A glutamate beside a cluster of nonpolar side chains marks the binding site on the target, a bacterial lipocalin family protein. The binder is a helical miniprotein of 93 residues. All structures are predictions, and effects on binding are computed from the modelled interfaces rather than measured.

Target sequence: MKKIVFLLLCILAFNCNASKDYNLITGTWHCGTWIVESSGKDLCNDEVMFNFNSDRTYKSQIGYISEQGTFEILNDQLICYPRDKMEIGVQINKLTNDTLEFTMSRSGRKEIMTLLKQ

Starting binder sequence: SREEKAEKAYPRLKSFLEEKAPEALPFFEKAYELGKQGKYEEEDEEADKLVDKVAERIKNKSKEEKKEFVQEFSSLMSLVFGWDPRNMFPYLQ

Co-folded model of the target and the binder:
């Protein structure tokens, strides 16, 4: 009896932390900076938008490239499941009520995108 | 079944390049073969050349023509090579 209640309380505490991240990421985000780590070049422009919804759907537009699908946040990773594309996982470095920063990595190449909530 | 998605998408990307950017084919075929050999750093270098050829091909196309081209190309690159389509745009604009 007491052991079962303790396990349920632990599960609820974990779910509350995940719920905070989903609440924080919900909204529309645009580019603040987009740094290629090796060169320091900033690729940011006004054609970058991400929209995350409370139903765990998302849309993005980066210039001519659009995505839509579902997402999850797991262990400080944002994992997107775009329609008709391979899943995409990025490391969340920072998530606040006005800032989302993540690292994109491909074969050792790192780009850091900092998004600002609209 | 990532390997299955890549194998099914390979002929689609090949046909797309044959029709739309045939000068990119040698880089595509070399990148694909290097990836099968596990030589991922060399694969990325060849895939960069592939993207450079495509970018040169489309640089003078209208905004609407680029949009159609890039939407399909980025999807196929994602399926064949597992590339994040998000970081292709700065090189294809």
């Amino acid at each position: 009896m007491k052991k079962i209640v303790f396990l349920l309380l632990c599960i609820l505490a974990f779910n509350c932390n995940a719920s905070k991240d989903y609440n924080l990421i919900t909204g529309t985000w645009h580019c603040g900076t987009w740094i290629v780590e090796s060169s320091g070049k900033d690729l940011c422009n006004d054609e970058v938008m991400f929209n995350f919804n409370s139903d765990r759907t998302y849309k993005s537009q980066i210039g001519y490239i659009s995505e839509q699908g579902t997402f999850e946040i797991l262990n400080d990773q944002l994992i997107c499941y775009p329609r008709d594309k391979m899943e995409i996982g990025v490391q969340i470095n920072k998530l606040t009520n006005d800032t989302l920063e993540f690292t994109m990595s491909r074969s050792g190449r790192k780009e850091i995108m900092t998004l600002l909530k609209q | 079944s990532r390997e299955e998605k890549a194998e099914k998408a390979y002929p689609r990307l090949k046909s797309f390049l044959e029709e739309k950017a045939p000068e990119a084919l040698p880089f595509f075929e070399k990148a694909y073969e290097l990836g099968k050999q596990g030589k991922y750093e060399e694969e990325d270098e060849e895939a960069d050349k592939l993207v450079d050829k495509v970018a040169e091909r489309i640089k003078n196309k209208s905004k609407e023509e680029k949009k159609e081209f890039v939407q399909e190309f980025s999807s196929l690159m994602s399926l064949v090579f597992g590339w994040d389509p998000r970081n292709m745009f700065p090189y294809l604009q």

That glutamate, target Glu67, initially pairs with Arg86 in the binder loop following helix 4. Each step modifies the reference, the best design so far, beginning with the starting sequence.

## Step 1: Position 2

Arg2Met, in binder helix 1, is predicted to weaken binding and is discarded. The arginine only grazes target Met86, and the variant cannot be placed reliably, so the contacts leave the loss unexplained.

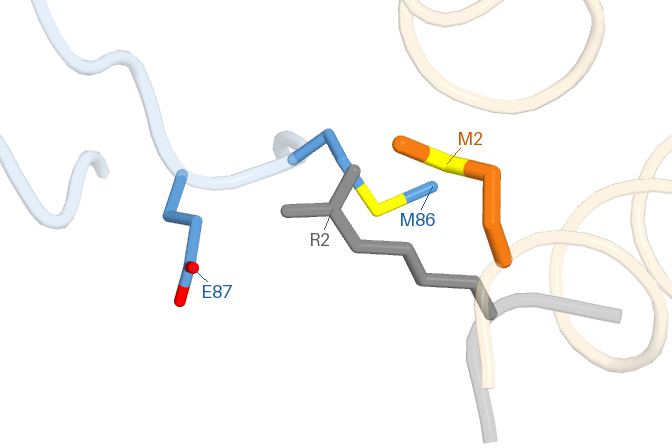
Arg2Met is overlaid on the reference pose, with the old side chain gray, the new one orange, and target Met86 and Glu87 blue. In every panel, a dashed line is a polar contact in that particular model; the description keeps to bonds found in a majority of the models.

## Step 2: Position 84

The loop replacement Asp84Lys ranks lower and is dropped. Binder Asp84 rests against target Ile88, near the like charge of Glu67. Reversing the charge might seem helpful, but the variant has no dependable pose to show why it is not.

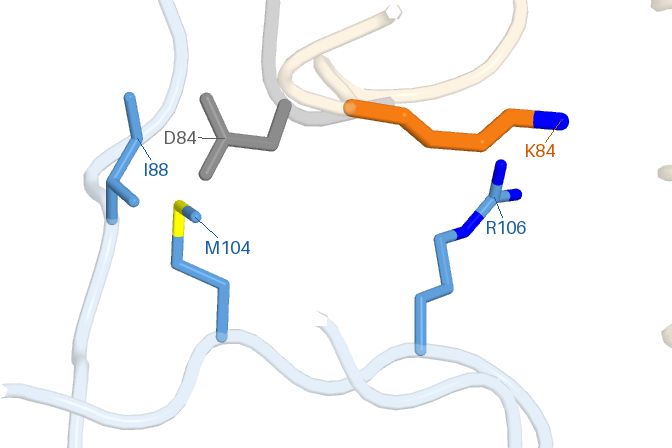
Asp84Lys is shown with target Ile88, Met104 and Arg106.

## Step 3: Positions 48, 75 and 83

With Asp48Arg, Ser75Asp and Trp83Arg, predicted binding is weaker, and the reference stands. Originally, Asp48 in helix 3 forms a salt bridge with target Arg109, Ser75 in helix 4 hydrogen-bonds to the backbone of target Asp84, and loop residue Trp83 touches target Arg106. The new pose is uncertain, but the added arginines may repel those of the target.

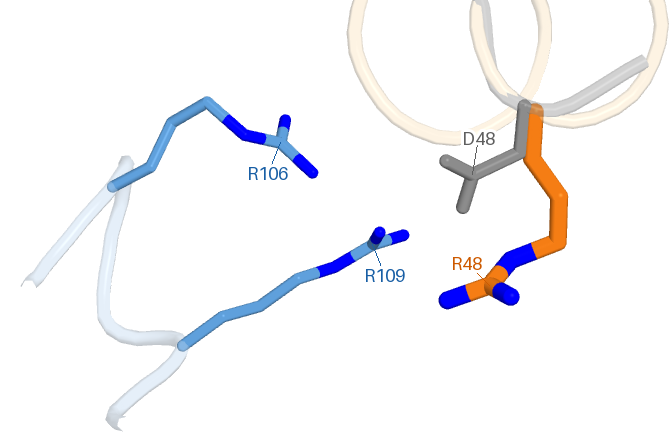
Asp48Arg is overlaid on the reference pose beside target Arg106 and Arg109.

## Step 4: Positions 63, 75 and 86

Lys63His, Ser75Tyr and Arg86Ser together rank lower and are set aside. In the reference, Lys63 in helix 4 meets target Tyr64, Ser75 meets target Asp84 and Lys85, and Arg86 supplements its salt bridge by lying against target Phe50, Ile62, Ile88 and Met104. Serine probably cannot fill that space, although no reliable pose confirms this.

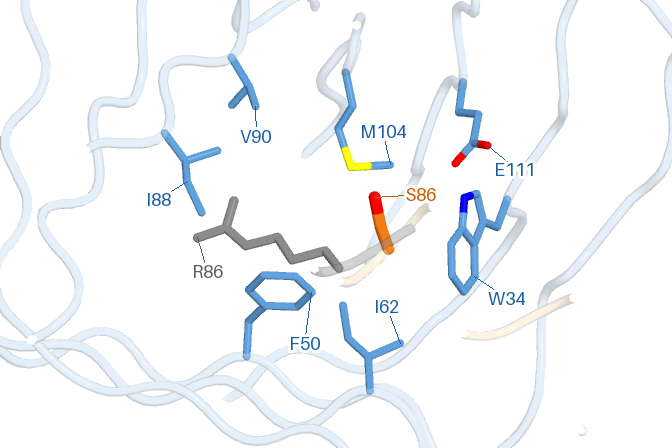
Arg86Ser is shown with target Phe50, Ile62, Ile88 and Met104.

## Step 5: Positions 44, 70 and 78

Asp44Ala, Val70His and Ser78Asn leave predicted binding about the same and are not kept. In helix 3, Ala44 still touches target Ser107 but loses the hydrogen bond to it and the salt bridge to target Arg106. In helix 4, His70 retains target Tyr64 but not Ile65, while Asn78 preserves a hydrogen bond to the target Met86 backbone and adds contact with Lys85. The lost interactions may be dispensable or offset by gains.

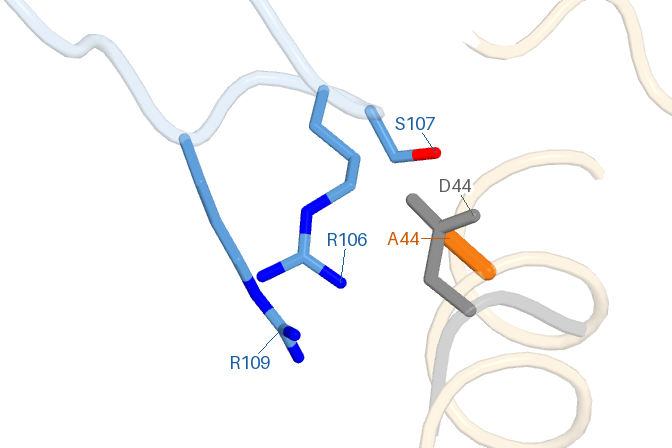
Asp44Ala is shown with target Arg106, Ser107 and Arg109.

## Step 6: Position 86

Arg86Phe is predicted to strengthen binding greatly and gives the new reference. This loop residue gives up target Glu67 and Ile88, keeps Phe50, Ile62 and Met104, and gains Trp34, Phe102 and Met113. A nonpolar ring apparently suits this hydrophobic pocket better than a charged group, even one with a salt bridge. Binder Asp84 also ceases to sit close to target Glu67, which may help.

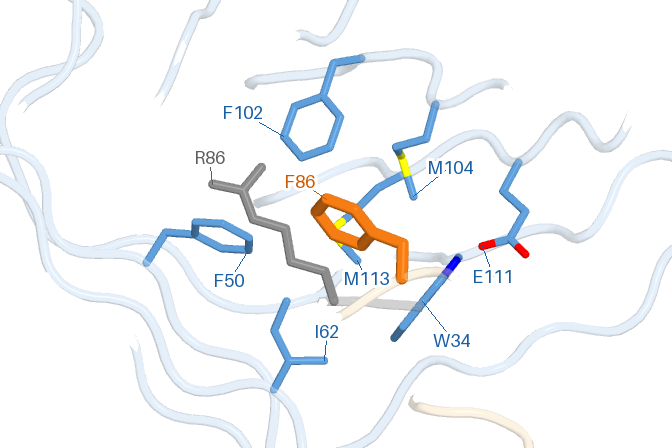
Arg86Phe is shown with target Trp34, Phe50, Ile62, Phe102, Met104 and Met113.

## Step 7: Positions 2, 30 and 75

The modelled interaction gets much weaker with Arg2Ser, Lys30Arg and Ser75Asp, which are discarded. Beforehand, Arg2 touches target Met86, Ser75 bonds to the target Asp84 backbone, and Lys30 in helix 2 has no persistent partner. A carboxylate near target Asp84 could be unfavorable, but the pose is unresolved and the cause is not isolated.

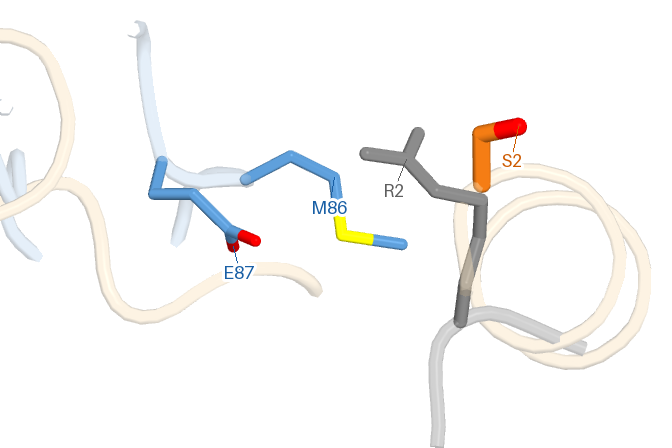
Arg2Ser is overlaid on the reference pose beside target Met86 and Glu87.

## Step 8: Positions 74, 75 and 85

Combining Ser74Asn, Ser75Asp and Pro85Trp ranks far lower, leaving the reference unchanged. In the loop, Trp85 reaches into the pocket, while Asp75 forms a salt bridge with target Lys85. However, the pose shifts, Asn74 only brushes target Ile65, and hydrogen bonds from binder positions 44, 71, 74, 75 and 78 disappear. These losses, mostly along helix 4, may outweigh the new contacts.

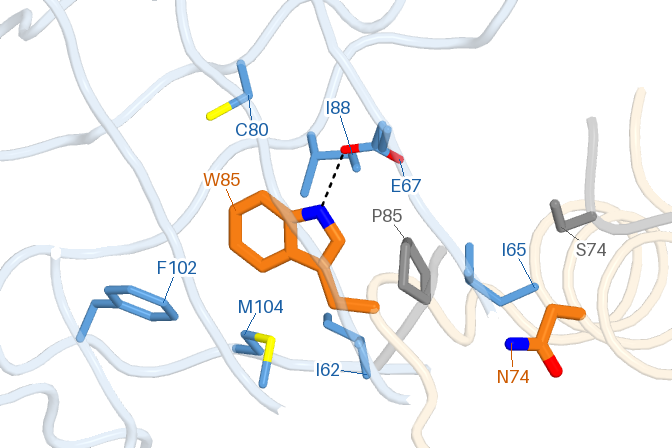
Pro85Trp and Ser74Asn are shown with target Ile62, Ile65, Glu67, Ile88 and Phe102.

## Step 9: Positions 48, 89 and 91

After Asp48Gly, Phe89Tyr and Tyr91Glu, predicted binding is much weaker, and none is retained. Gly48 cannot form the salt bridge to target Arg109. In a shifted pose, loop residue 89 leaves target Trp34, Ile62 and Gly63 and, like Glu91, merely skims target Arg106. Lost charge pairing and lost aromatic packing could both contribute.

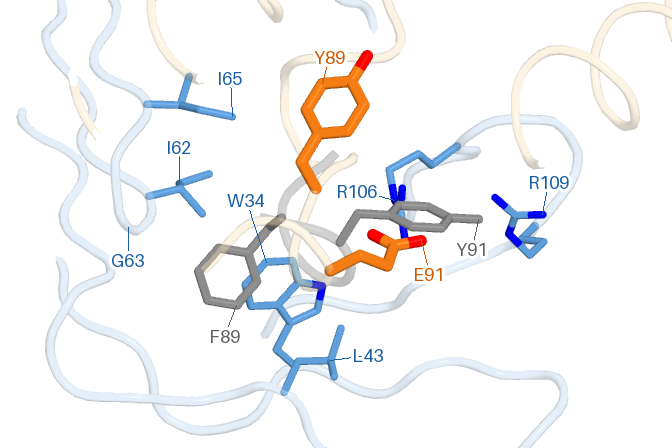
Phe89Tyr and Tyr91Glu are shown with target Trp34, Ile62, Gly63 and Arg106.

## Step 10: Position 2

Arg2Trp ranks far lower and is rejected. The arginine lies against target Met86, whereas the variant finds no well-defined placement. Since methionine also ranked lower here, the position may favor positive charge over hydrophobic bulk.

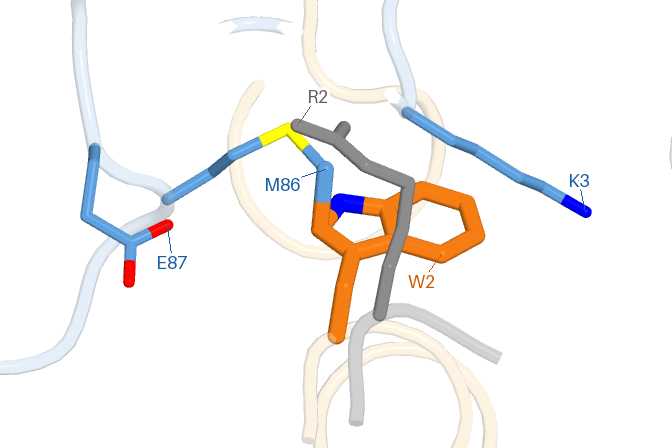
Arg2Trp is shown with target Lys3, Met86 and Glu87.

## Step 11: Positions 85, 89 and 90

With the loop replacements Pro85Trp, Phe89His and Pro90Thr, the modelled interaction gets stronger, and all enter the reference. Where Pro85 touches target Ile62, Ile65 and Glu67, Trp85 reaches target Phe50, Ile62, Cys80, Ile88, Val90, Phe102 and Met104 and hydrogen-bonds to Glu67. Its indole offers both a broad nonpolar face and an NH donor, a plausible match for this pocket.

The pose shifts, moving binder Phe86 from target Trp34, Phe50 and Ile62 toward Arg106 and Arg109. His89 meets target Trp34 and Leu43, while Thr90 has no stable contact. Trp85 makes the same contacts in step 8, so the accompanying replacements evidently matter.

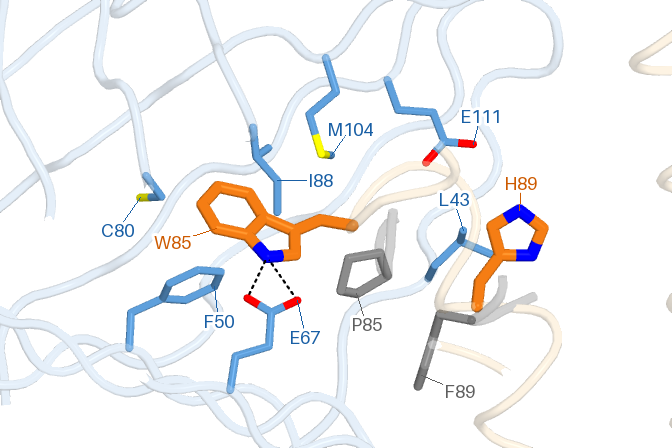
Pro85Trp and Phe89His are shown with target Leu43, Phe50, Glu67, Cys80, Ile88 and Met104.

## Step 12: Positions 5, 74 and 88

Lys5Phe, Ser74Leu and Met88Phe are predicted to weaken binding sharply and are dropped. In the reference, Lys5 in helix 1 contacts target Met86, Ser74 contacts target Ile65, and loop residue Met88 contacts target Ile62 and Ile65. Bulkier side chains may crowd these surfaces, though there is no trustworthy pose to check.

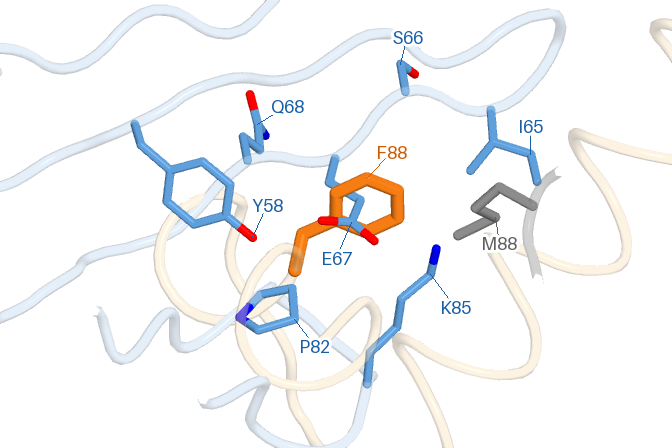
Met88Phe is overlaid on the reference pose with target Ile65, Ser66, Glu67 and Lys85.

## Step 13: Positions 47, 83 and 84

The variant carrying Ala47Leu, Trp83Tyr and Asp84Gly ranks higher and becomes the reference. Leu47 in helix 3 gains a faint contact with target Arg106, which Tyr83 touches as the tryptophan did. Gly84 retains little contact with target Ile88, and binder Arg2 gains a salt bridge to target Glu87. Glycine may let the loop settle around Trp85, but no single replacement can be credited.

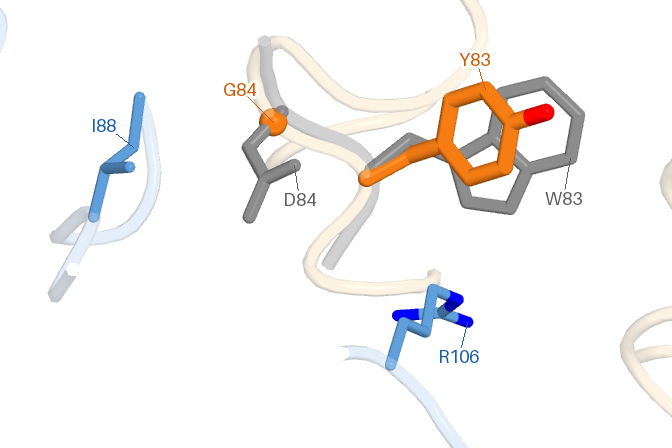
Asp84Gly and Trp83Tyr are shown with target Ile88 and Arg106.

## Step 14: Position 85

Trp85Tyr makes predicted binding much weaker, so tryptophan stays. Tyrosine reaches only target Ile62 and Ile65, losing the rest of the pocket and the Glu67 hydrogen bond. This isolated change suggests that the indole's size and shape matter beyond aromatic character alone.

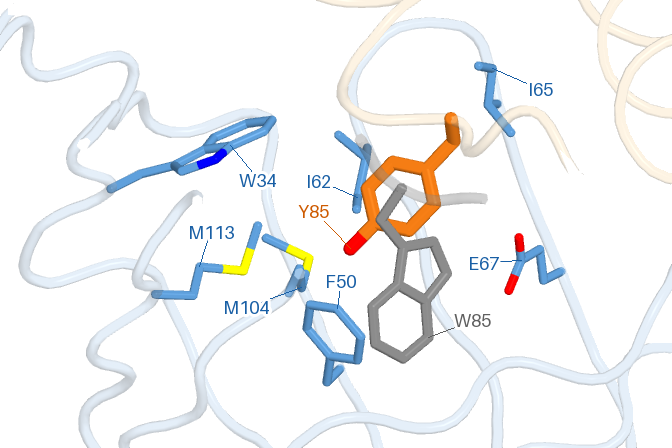
Trp85Tyr is shown with target Phe50, Ile62, Ile65, Glu67 and Met104.

## Step 15: Position 82

Gly82Gln, at the start of the loop, ranks lower and is not adopted. The backbone hydrogen bond to target Arg106 survives and glutamine adds contact with target Met86, but binder Leu79 loses target Asp84. Glycine may better accommodate the turn out of helix 4.

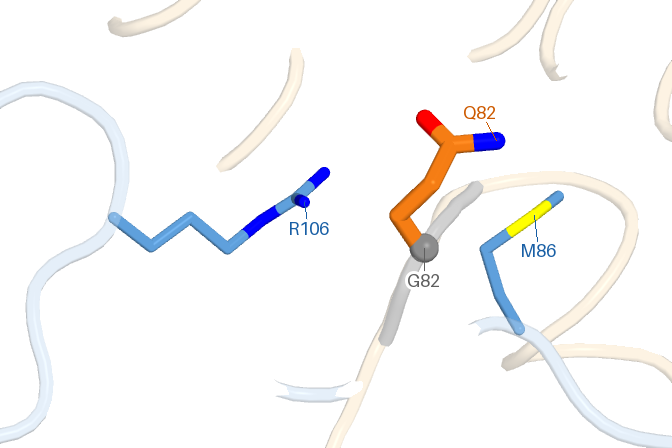
Gly82Gln is shown with target Met86 and Arg106.

## Step 16: Positions 2, 48 and 92

With Arg2Met, Asp48Asn and Leu92Met, the modelled interaction gets far weaker, and the reference holds. Met2 keeps target Met86 but loses the Glu87 salt bridge, and Asn48 trades the salt bridge with target Arg109 for a glancing contact. Loop residue 92 hardly reaches target Tyr64 in either form. The lost charge pairs are the likeliest cause, though their effects are not separated.

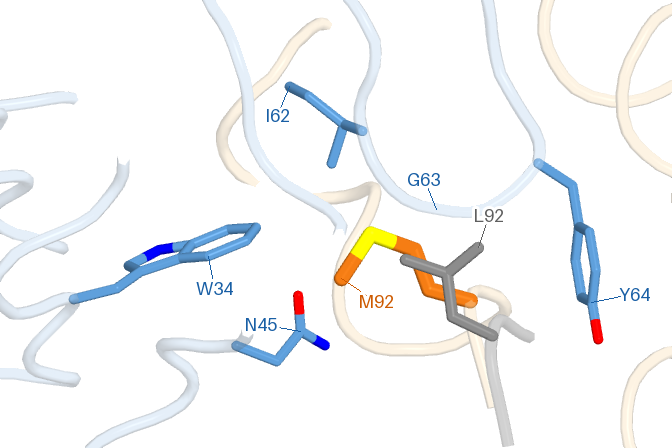
Leu92Met is shown with target Trp34, Ile62, Gly63 and Tyr64.

## Final design and target preferences

The best design comes from step 13 and ranks far higher than the start, with a confidently predicted interface. It carries Ala47Leu, Trp83Tyr, Asp84Gly, Pro85Trp, Arg86Phe, Phe89His and Pro90Thr.

Final binder sequence: SREEKAEKAYPRLKSFLEEKAPEALPFFEKAYELGKQGKYEEEDEELDKLVDKVAERIKNKSKEEKKEFVQEFSSLMSLVFGYGWFNMHTYLQ

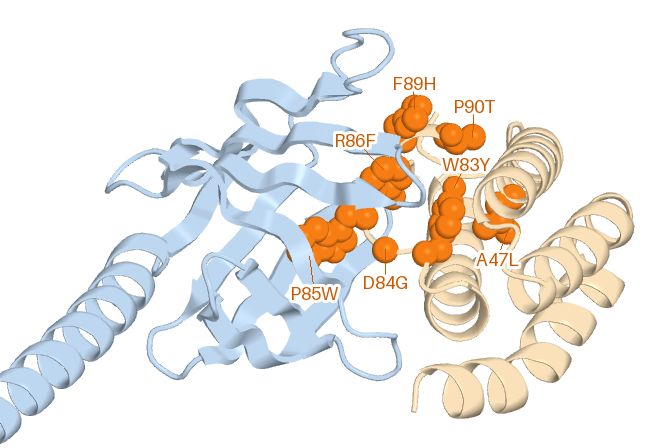
The final complex shows the target in pale blue and the binder in pale orange, with side chains that differ from the start as orange spheres.

The predictions favor an aromatic binder loop, with tryptophan at 85 filling the hydrophobic pocket and bonding to target Glu67, and phenylalanine at 86 lying along target Met104, Arg106 and Arg109. Around this core they favor complementary charges: Arg2 opposite target Glu87 and Asp48 opposite target Arg109. Binder Glu43 and Asp44 pair with target Arg106, although Asp44 appears replaceable in one combination. Along helix 4, Val70 covers target Tyr64 and Ile65, while the small, polar serines at 74, 75 and 78 fit against target Lys85 and its neighbors.

The predictions disfavor tyrosine at binder position 85, lysine at 84, glutamine in place of Gly82, and hydrophobic residues at 2. They also disfavor every tested change to Asp48, Ser74 or Ser75, though that evidence comes only from combined replacements.